Biochemist: The target is profilin: MSWQSYVDQLTTKVTAHGTMEHCVEKAGIVSLADGSIWANTPDFGLYGYSVDVPTEDGASTEPCEINEVDLIRHVANNNGTSNSKAGIRIANERYYAVSHDDKEGTVYLKKNGGGGCLAKCNQCVVFASWNGAVQTAGFHPQPQNPGLCNELVEKVAQYLKSTGY

The starting minibinder is: EEINFDYFDMSEEDQEKFLKKHRYFLFSDSYDPEEVVILIFLIIKNNPGISIPELVEVALAFFEGAGVSKETALDYIKQIIRYVRKKRQ

Structure prediction before any mutation:
């Protein structure tokens, strides 16, 4: 089974009554060893850039360099904790960790108008995001939502871990 | 209007048991205002470096989704911040 087929499994849900499609906005599988992207949806990438963050006293801002490759791996290895003053940034978006499951290696994220889920496997990180303004396709269209996103990440991650990845 | 802070008065162990029992909370696509309060507390707990302006912005978005007016949401956010400060000494 190709890495792209696992990304396809992150975006679709097969039910007894039909297949739901476009269940997540962005998805990717990223190497823990070097941060290479094994497979991804077209909108998913990991970038380097700078953002302005508040200074310690809050009176002004200062530039903060972001390397999303290093940041996603750090977040995965540290139960959703960021080592950056810019917080958690994945695919040019700001996330807020709201919970984690240390046993399963999952981190549950929210963003403005959406959210995401990140799962640490043995050799890789599985990530997907959802956007409440985007509709699913295929069977039973509905707004993208955390239920679909989190379930799909958890299932794919569990399978990858069970096969050594 | 006063927020119910019962969740925040629980021990850390009881908070974890509550969230485990209410896993649907993380999988829900909508929240009532009381659930938004809990979500914002989780954001504060899990994002200790978040600035007050950013916290207000993200909290307003969640309260709006729960049908709470901007004025009421700002009052709730002030209560949450005061409560968190009080609990930390």
């Amino acid at each position: 089974m190709s890495w792209q087929s696992y990304v396809d499994q992150l975006t679709t849900k097969v039910t007894a009554h039909g297949t739901m499609e476009h269940c997540v906005e962005k998805a990717g599988i990223v190497s823990l060893a070097d941060g290479s992207i094994w497979a991804n949806t077209p909108d998913f990438g990991l970038y380097g850039y700078s953002v302005d963050v508040p200074t310690e006293d809050g009176a002004s801002t200062e530039p903060c360099e972001i390397n999303e490759v290093d940041l996603i791996r750090h977040v995965a290895n540290n139960n959703g904790t960021s080592n950056s003053k810019a917080g958690i940034r994945i695919a040019n978006e700001r996330y807020y960790a709201v919970s984690h499951d240390d046993k399963e290696g999952t981190v549950y994220l929210k963003k403005n108008g959406g959210g995401g889920c990140l799962a640490k496997c043995n050799q890789c990180v599985v990530f997907a995001s959802w956007n409440g303004a985007v509709q699913t396709a295929g069977f039973h269209p509905q707004p993208q939502n955390p239920g679909l996103c989190n379930e799909l990440v958890e299932k794919v991650a569990q399978y990858l871990k069970s096969t050594g990845y | 209007e006063e927020i119910n802070f019962d969740y925040f008065d629980m021990s850390e162990e009881d908070q974890e048991k509550f969230l485990k029992k209410h896993r649907y909370f993380l999988f829900s696509d909508s929240y009532d205002p009381e659930e938004v309060v809990i979500l914002i507390f989780l954001i504060i707990k899990n994002n200790p470096g978040i600035s007050i302006p950013e916290l207000v912005e993200v909290a307003l978005a969640f309260f709006e989704g729960a049908g709470v007016s901007k004025e009421t949401a700002l009052d709730y956010i002030k209560q949450i911040i005061r409560y968190v400060r009080k609990k930390r000494q």

Structural biologist: The structures and outcomes here are all predictions, and real binding may differ.

Biochemist: What happens with binder asparagine 46 to lysine, in helix 3?

Structural biologist: Predicted affinity is about the same, so the swap is not kept. Asn46 rests against target Ala97 and Val98 and hydrogen-bonds to the Val98 backbone. The longer lysine keeps Ala97 but bonds instead to target His100 and the Asn79 backbone, apparently an even trade.

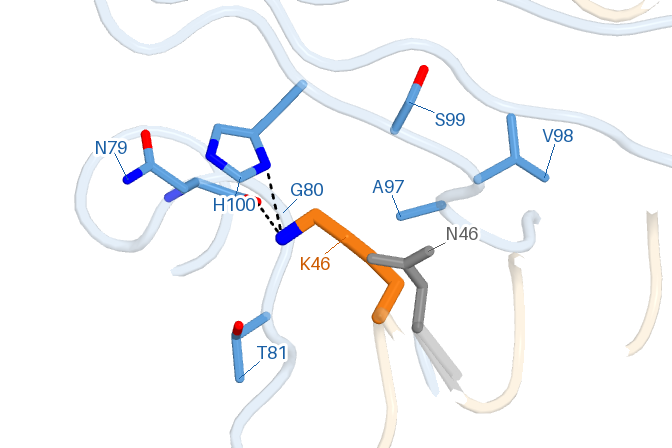
Asparagine 46 to lysine, with the old side chain gray, the new one orange, and target residues including Asn79, Ala97, Val98 and His100 blue. Each close-up shows one of several predicted models, with close polar atoms joined by dashes; the text follows the consensus of the predictions, so the two can differ.

Biochemist: And leucine 39 to arginine, in the same helix?

Structural biologist: That design is predicted to bind more weakly. Leu39 makes a hydrophobic contact with target Val98, which probably suits a charged group poorly, though the variant cannot be placed reliably on the target.

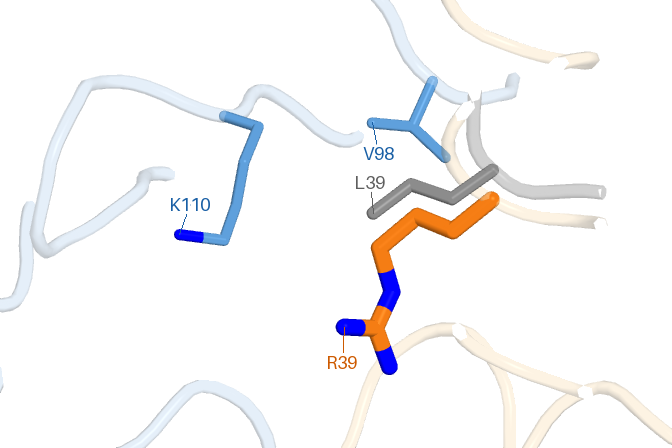
Leucine 39 to arginine, with target Val98 and Lys110.

Biochemist: What about arginine 23 to leucine and phenylalanine 27 to glutamine in helix 2, with serine 28 to leucine just after it?

Structural biologist: Together they are expected to hurt. Originally, Arg23 forms a salt bridge with target Glu154, Phe27 lies against Gly147 and Asn150, and Ser28 grazes Lys110 and Pro146. Leucine cannot make that bridge, but the new arrangement is uncertain and no single swap can be blamed.

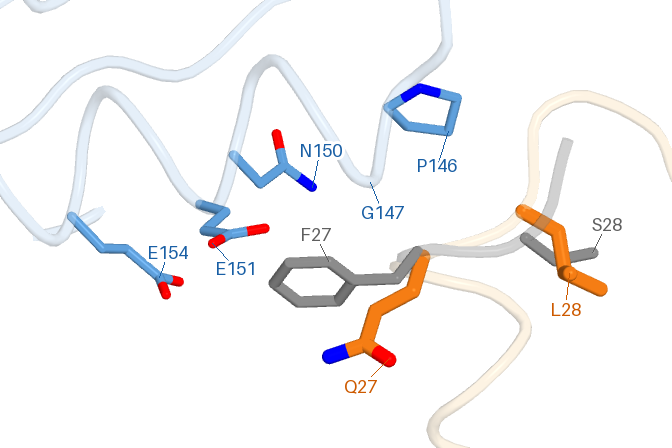
Phenylalanine 27 to glutamine and serine 28 to leucine, with target Pro146, Gly147, Asn150 and Glu154.

Biochemist: How does asparagine 47 to isoleucine fare?

Structural biologist: Predicted affinity is lower. Asn47, in the loop after helix 3, hydrogen-bonds to the backbone of target Ala97. Isoleucine's side chain has no polar group to do this, a plausible cause, although its own contacts are unresolved.

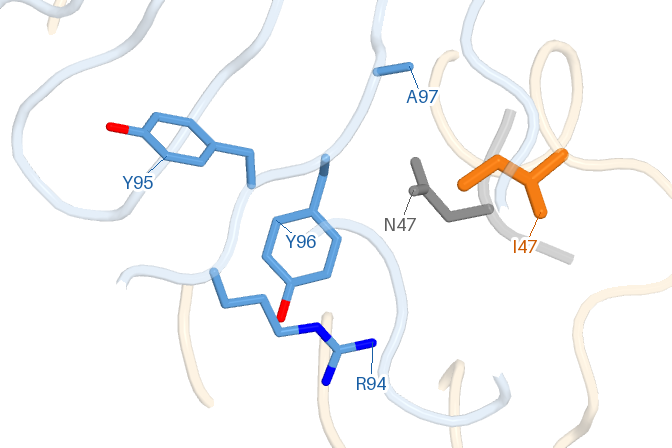
Asparagine 47 to isoleucine, with target Arg94, Tyr96 and Ala97.

Biochemist: And glutamate 54 to lysine, in helix 4?

Structural biologist: It is predicted to bind much more weakly. Glu54 forms a salt bridge with target Arg94 and a hydrogen bond with Tyr96. No dependable complex emerges, but lysine would presumably turn attraction to Arg94 into repulsion.

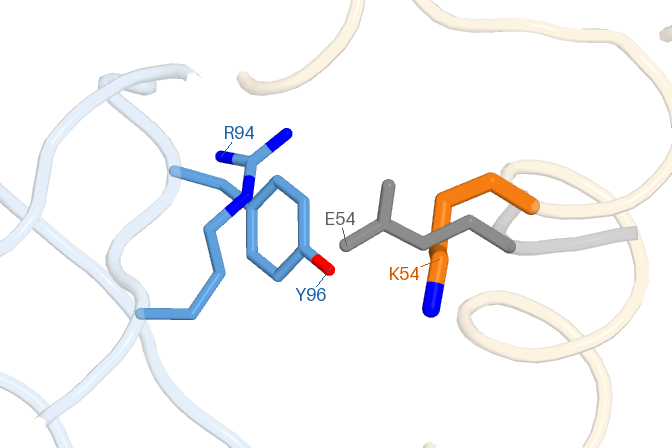
Glutamate 54 to lysine, with target Arg94 and Tyr96.

Biochemist: What about glutamate 54 to leucine?

Structural biologist: This is also expected to hurt, though less. Its placement is unclear, but a neutral side chain would not repel target Arg94, which suggests that losing glutamate's polar bonds is costly in itself.

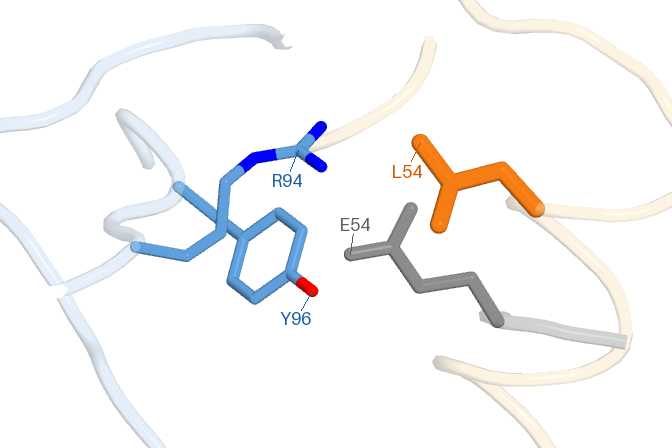
Glutamate 54 to leucine, with target Arg94 and Tyr96.

Biochemist: What does arginine 23 to methionine do?

Structural biologist: It lowers predicted affinity. The salt bridge to target Glu154 disappears, and the uncharged methionine finds no lasting partner. The binder also shifts: its Leu26 leaves target Ser99, its Phe27 moves from Gly147 and Asn150 to Trp130 and Pro146, and its Phe62 meets Tyr96. The bridge may help position helix 2.

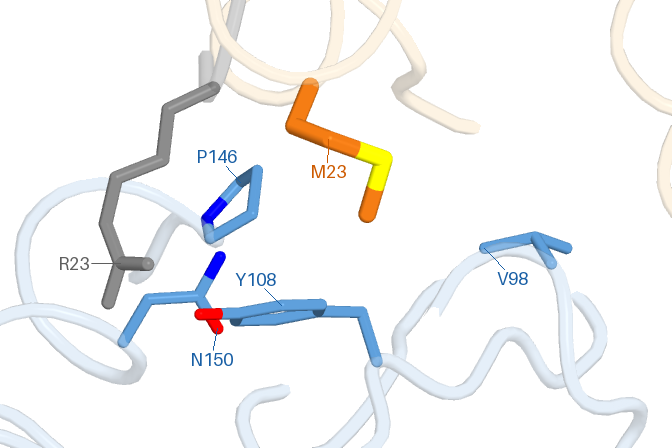
Arginine 23 to methionine, with target Val98, Tyr108, Pro146 and Asn150.

Biochemist: And aspartate 29 to histidine, leucine 39 to lysine and asparagine 47 to alanine together?

Structural biologist: Predicted affinity is far lower, with no trustworthy structure for the complex. The binder's loop residue Asp29 only brushes target Asn145 and Pro146. The other swaps would put a charge by target Val98 and remove the side chain that bonds to Ala97, but their shares cannot be separated.

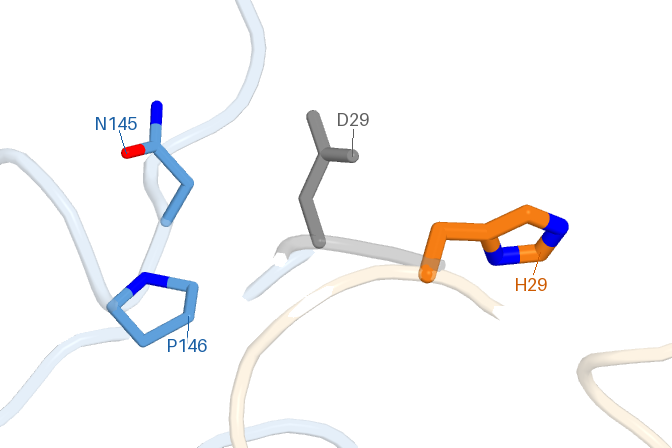
Aspartate 29 to histidine, with target Asn145 and Pro146.

Biochemist: How about leucine 39 to proline?

Structural biologist: That is expected to hurt badly. Proline lacks the backbone amide hydrogen a helix relies on, so it may distort helix 3 as well as give up leucine's contact with target Val98. How this variant would sit is uncertain.

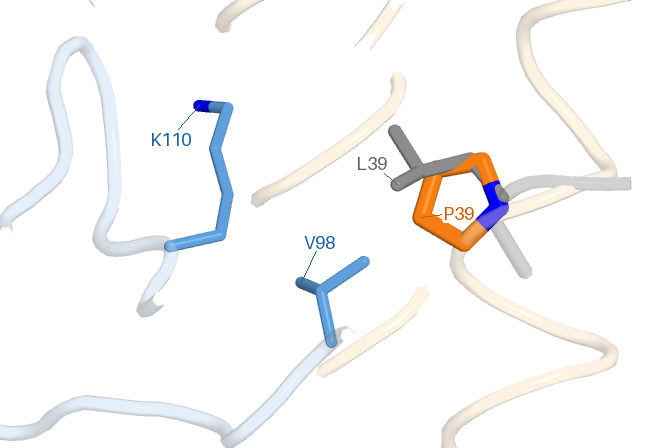
Leucine 39 to proline, with target Val98 and Lys110.

Biochemist: And serine 28 to valine?

Structural biologist: This design is predicted to bind more tightly and replaces the starting sequence as the best design so far. Where serine only skims the target, valine sits against Pro146, and its methyl groups plausibly suit that nonpolar ring. The gain comes even though binder Leu26 loses target Ser99, and binder Phe27 loses Gly147 and Asn150.

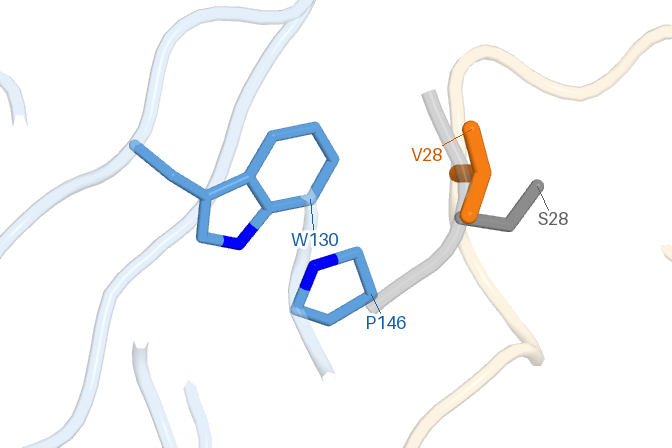
Serine 28 to valine, with target Trp130 and Pro146.

Biochemist: With Val28 carried forward, what about leucine 42 to phenylalanine, proline 53 to methionine and glutamate 54 to serine?

Structural biologist: The combination is predicted to bind far more weakly. In helix 3, Phe42 retains leucine's contact with target Val98, and in helix 4, Met53 gains one with target Pro54. However, binder Ser54 hardly reaches target Arg94 and Tyr96. Losing glutamate's bonds fits the earlier results, though this design does not isolate it.

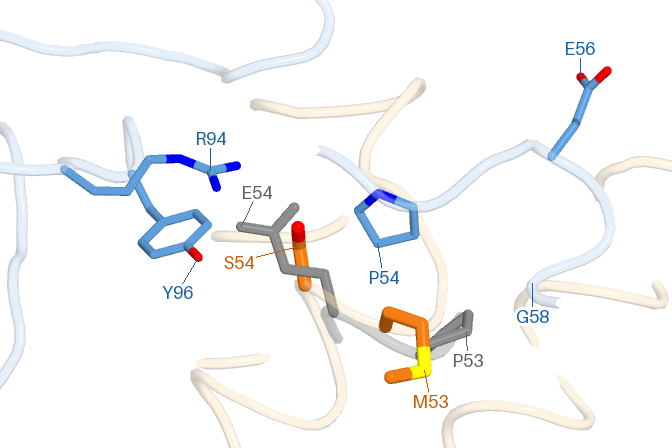
Glutamate 54 to serine and proline 53 to methionine, with target Pro54, Arg94 and Tyr96.

Biochemist: What of isoleucine 43 to aspartate, glutamate 54 to isoleucine and phenylalanine 62 to tryptophan?

Structural biologist: Predicted affinity is much lower. In the best design so far, Ile43 in helix 3 and Glu54 both touch target Tyr96, while Phe62 in helix 4 lies along target Lys110 and Lys111. A charge beside the tyrosine ring, a lost salt bridge and added bulk could each contribute, but the new contacts cannot be assigned.

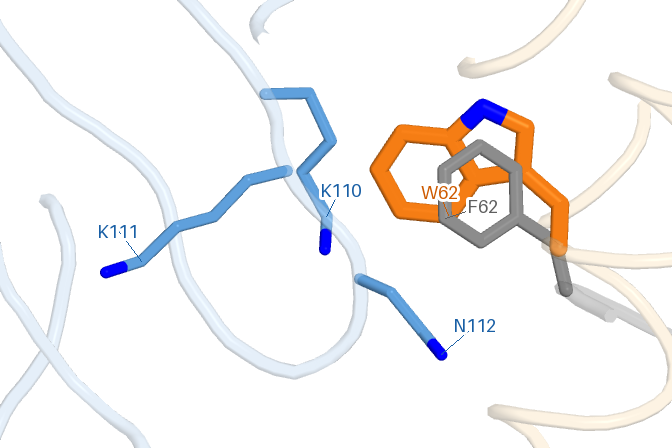
Phenylalanine 62 to tryptophan, with target Lys110, Lys111 and Asn112.

Biochemist: And glutamate 54 to methionine alone?

Structural biologist: The swap is expected to hurt. Methionine settles against target Val53 and Pro54 instead of Arg94 and Tyr96, and binder Ile50 also loses Tyr96. The new nonpolar contacts apparently cannot replace glutamate's bonds.

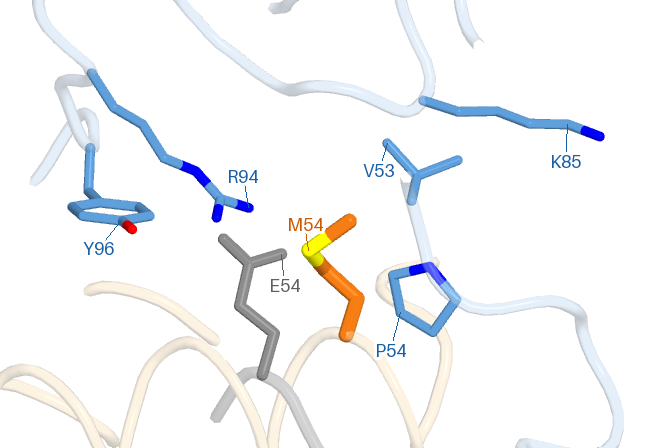
Glutamate 54 to methionine, with target Val53, Pro54, Arg94 and Tyr96.

Biochemist: How does leucine 42 to tryptophan fare?

Structural biologist: It is predicted to bind much more weakly. Leu42 fits against target Val98, where tryptophan's double ring may be too large, though there is no reliable structure to confirm crowding.

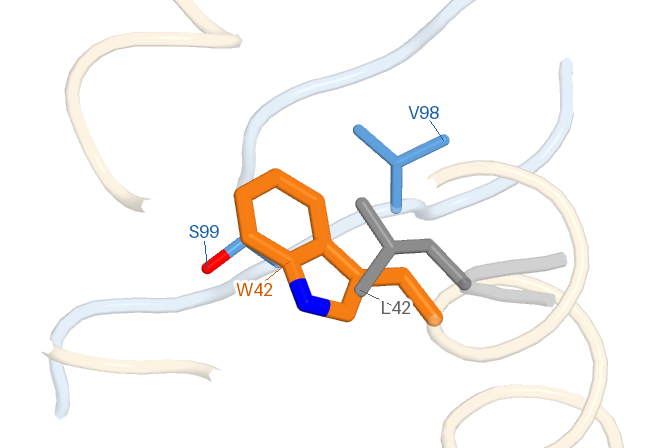
Leucine 42 to tryptophan, with target Val98 and Ser99.

Biochemist: What about phenylalanine 27 to asparagine, lysine 45 to arginine and serine 51 to proline?

Structural biologist: Predicted affinity is higher, and all three are kept. Phe27 by now leans on target Val98, whereas Asn27 hydrogen-bonds to target Asn150 and, backbone to backbone, to Gly147. In the loop before helix 4, Pro51 nestles against target Pro54, which serine only grazes. Position 45, in helix 3, has no consistent target contact either way. Binder Arg23 and Leu26 also engage target Tyr108, and Leu26 regains Ser99. Both polar pairing and ring packing may help, but neither is isolated.

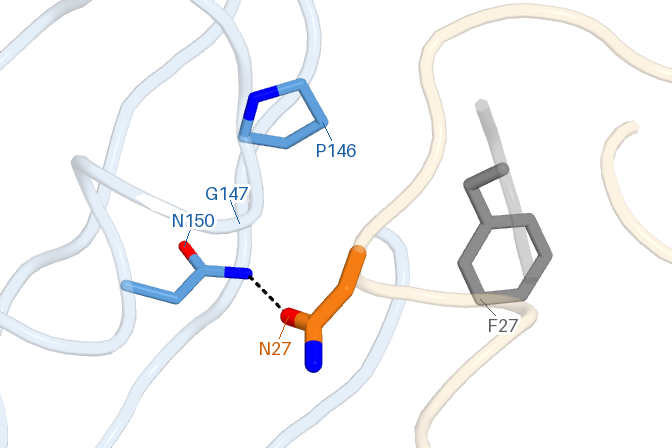
Phenylalanine 27 to asparagine, with target Pro146, Gly147 and Asn150.

Biochemist: Which design is best overall?

Structural biologist: That one, carrying Asn27, Val28, Arg45 and Pro51. It is predicted to bind much more tightly than the start, with a confidently modelled interface: EEINFDYFDMSEEDQEKFLKKHRYFLNVDSYDPEEVVILIFLIIRNNPGIPIPELVEVALAFFEGAGVSKETALDYIKQIIRYVRKKRQ

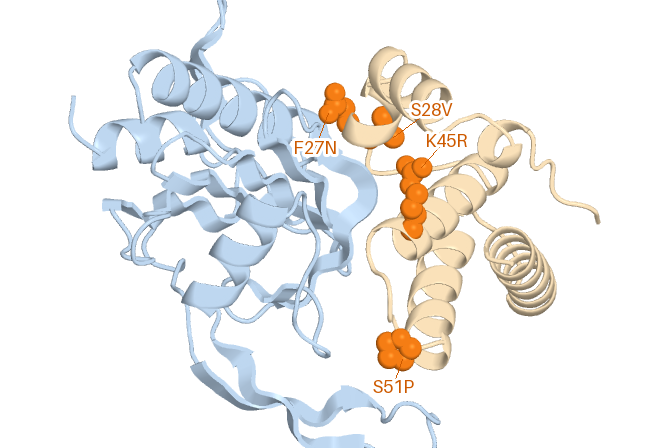
The final complex, with the target pale blue, the binder pale orange and the changed side chains as orange spheres.

Biochemist: So what does this target want from a binder?

Structural biologist: The predictions favor nonpolar side chains over the target strand bearing Tyr96 and Val98: binder Leu39 and Leu42 on the valine, and Ile43, Ile50 and Val58 on the tyrosine. Around these they favor matched polar partners, with binder Glu54 meeting target Arg94 and Tyr96, Arg23 meeting target Glu154, and Asn47 bonding to the target backbone. Binder Tyr31 and Phe62 contact target Lys110.

They also favor valine at binder position 28, and Asn27, Arg45 and Pro51 as a set, while position 46 tolerates lysine. They argue against replacing Glu54, making position 23 or 47 nonpolar, putting a positive charge or proline at 39, or enlarging 42 to tryptophan.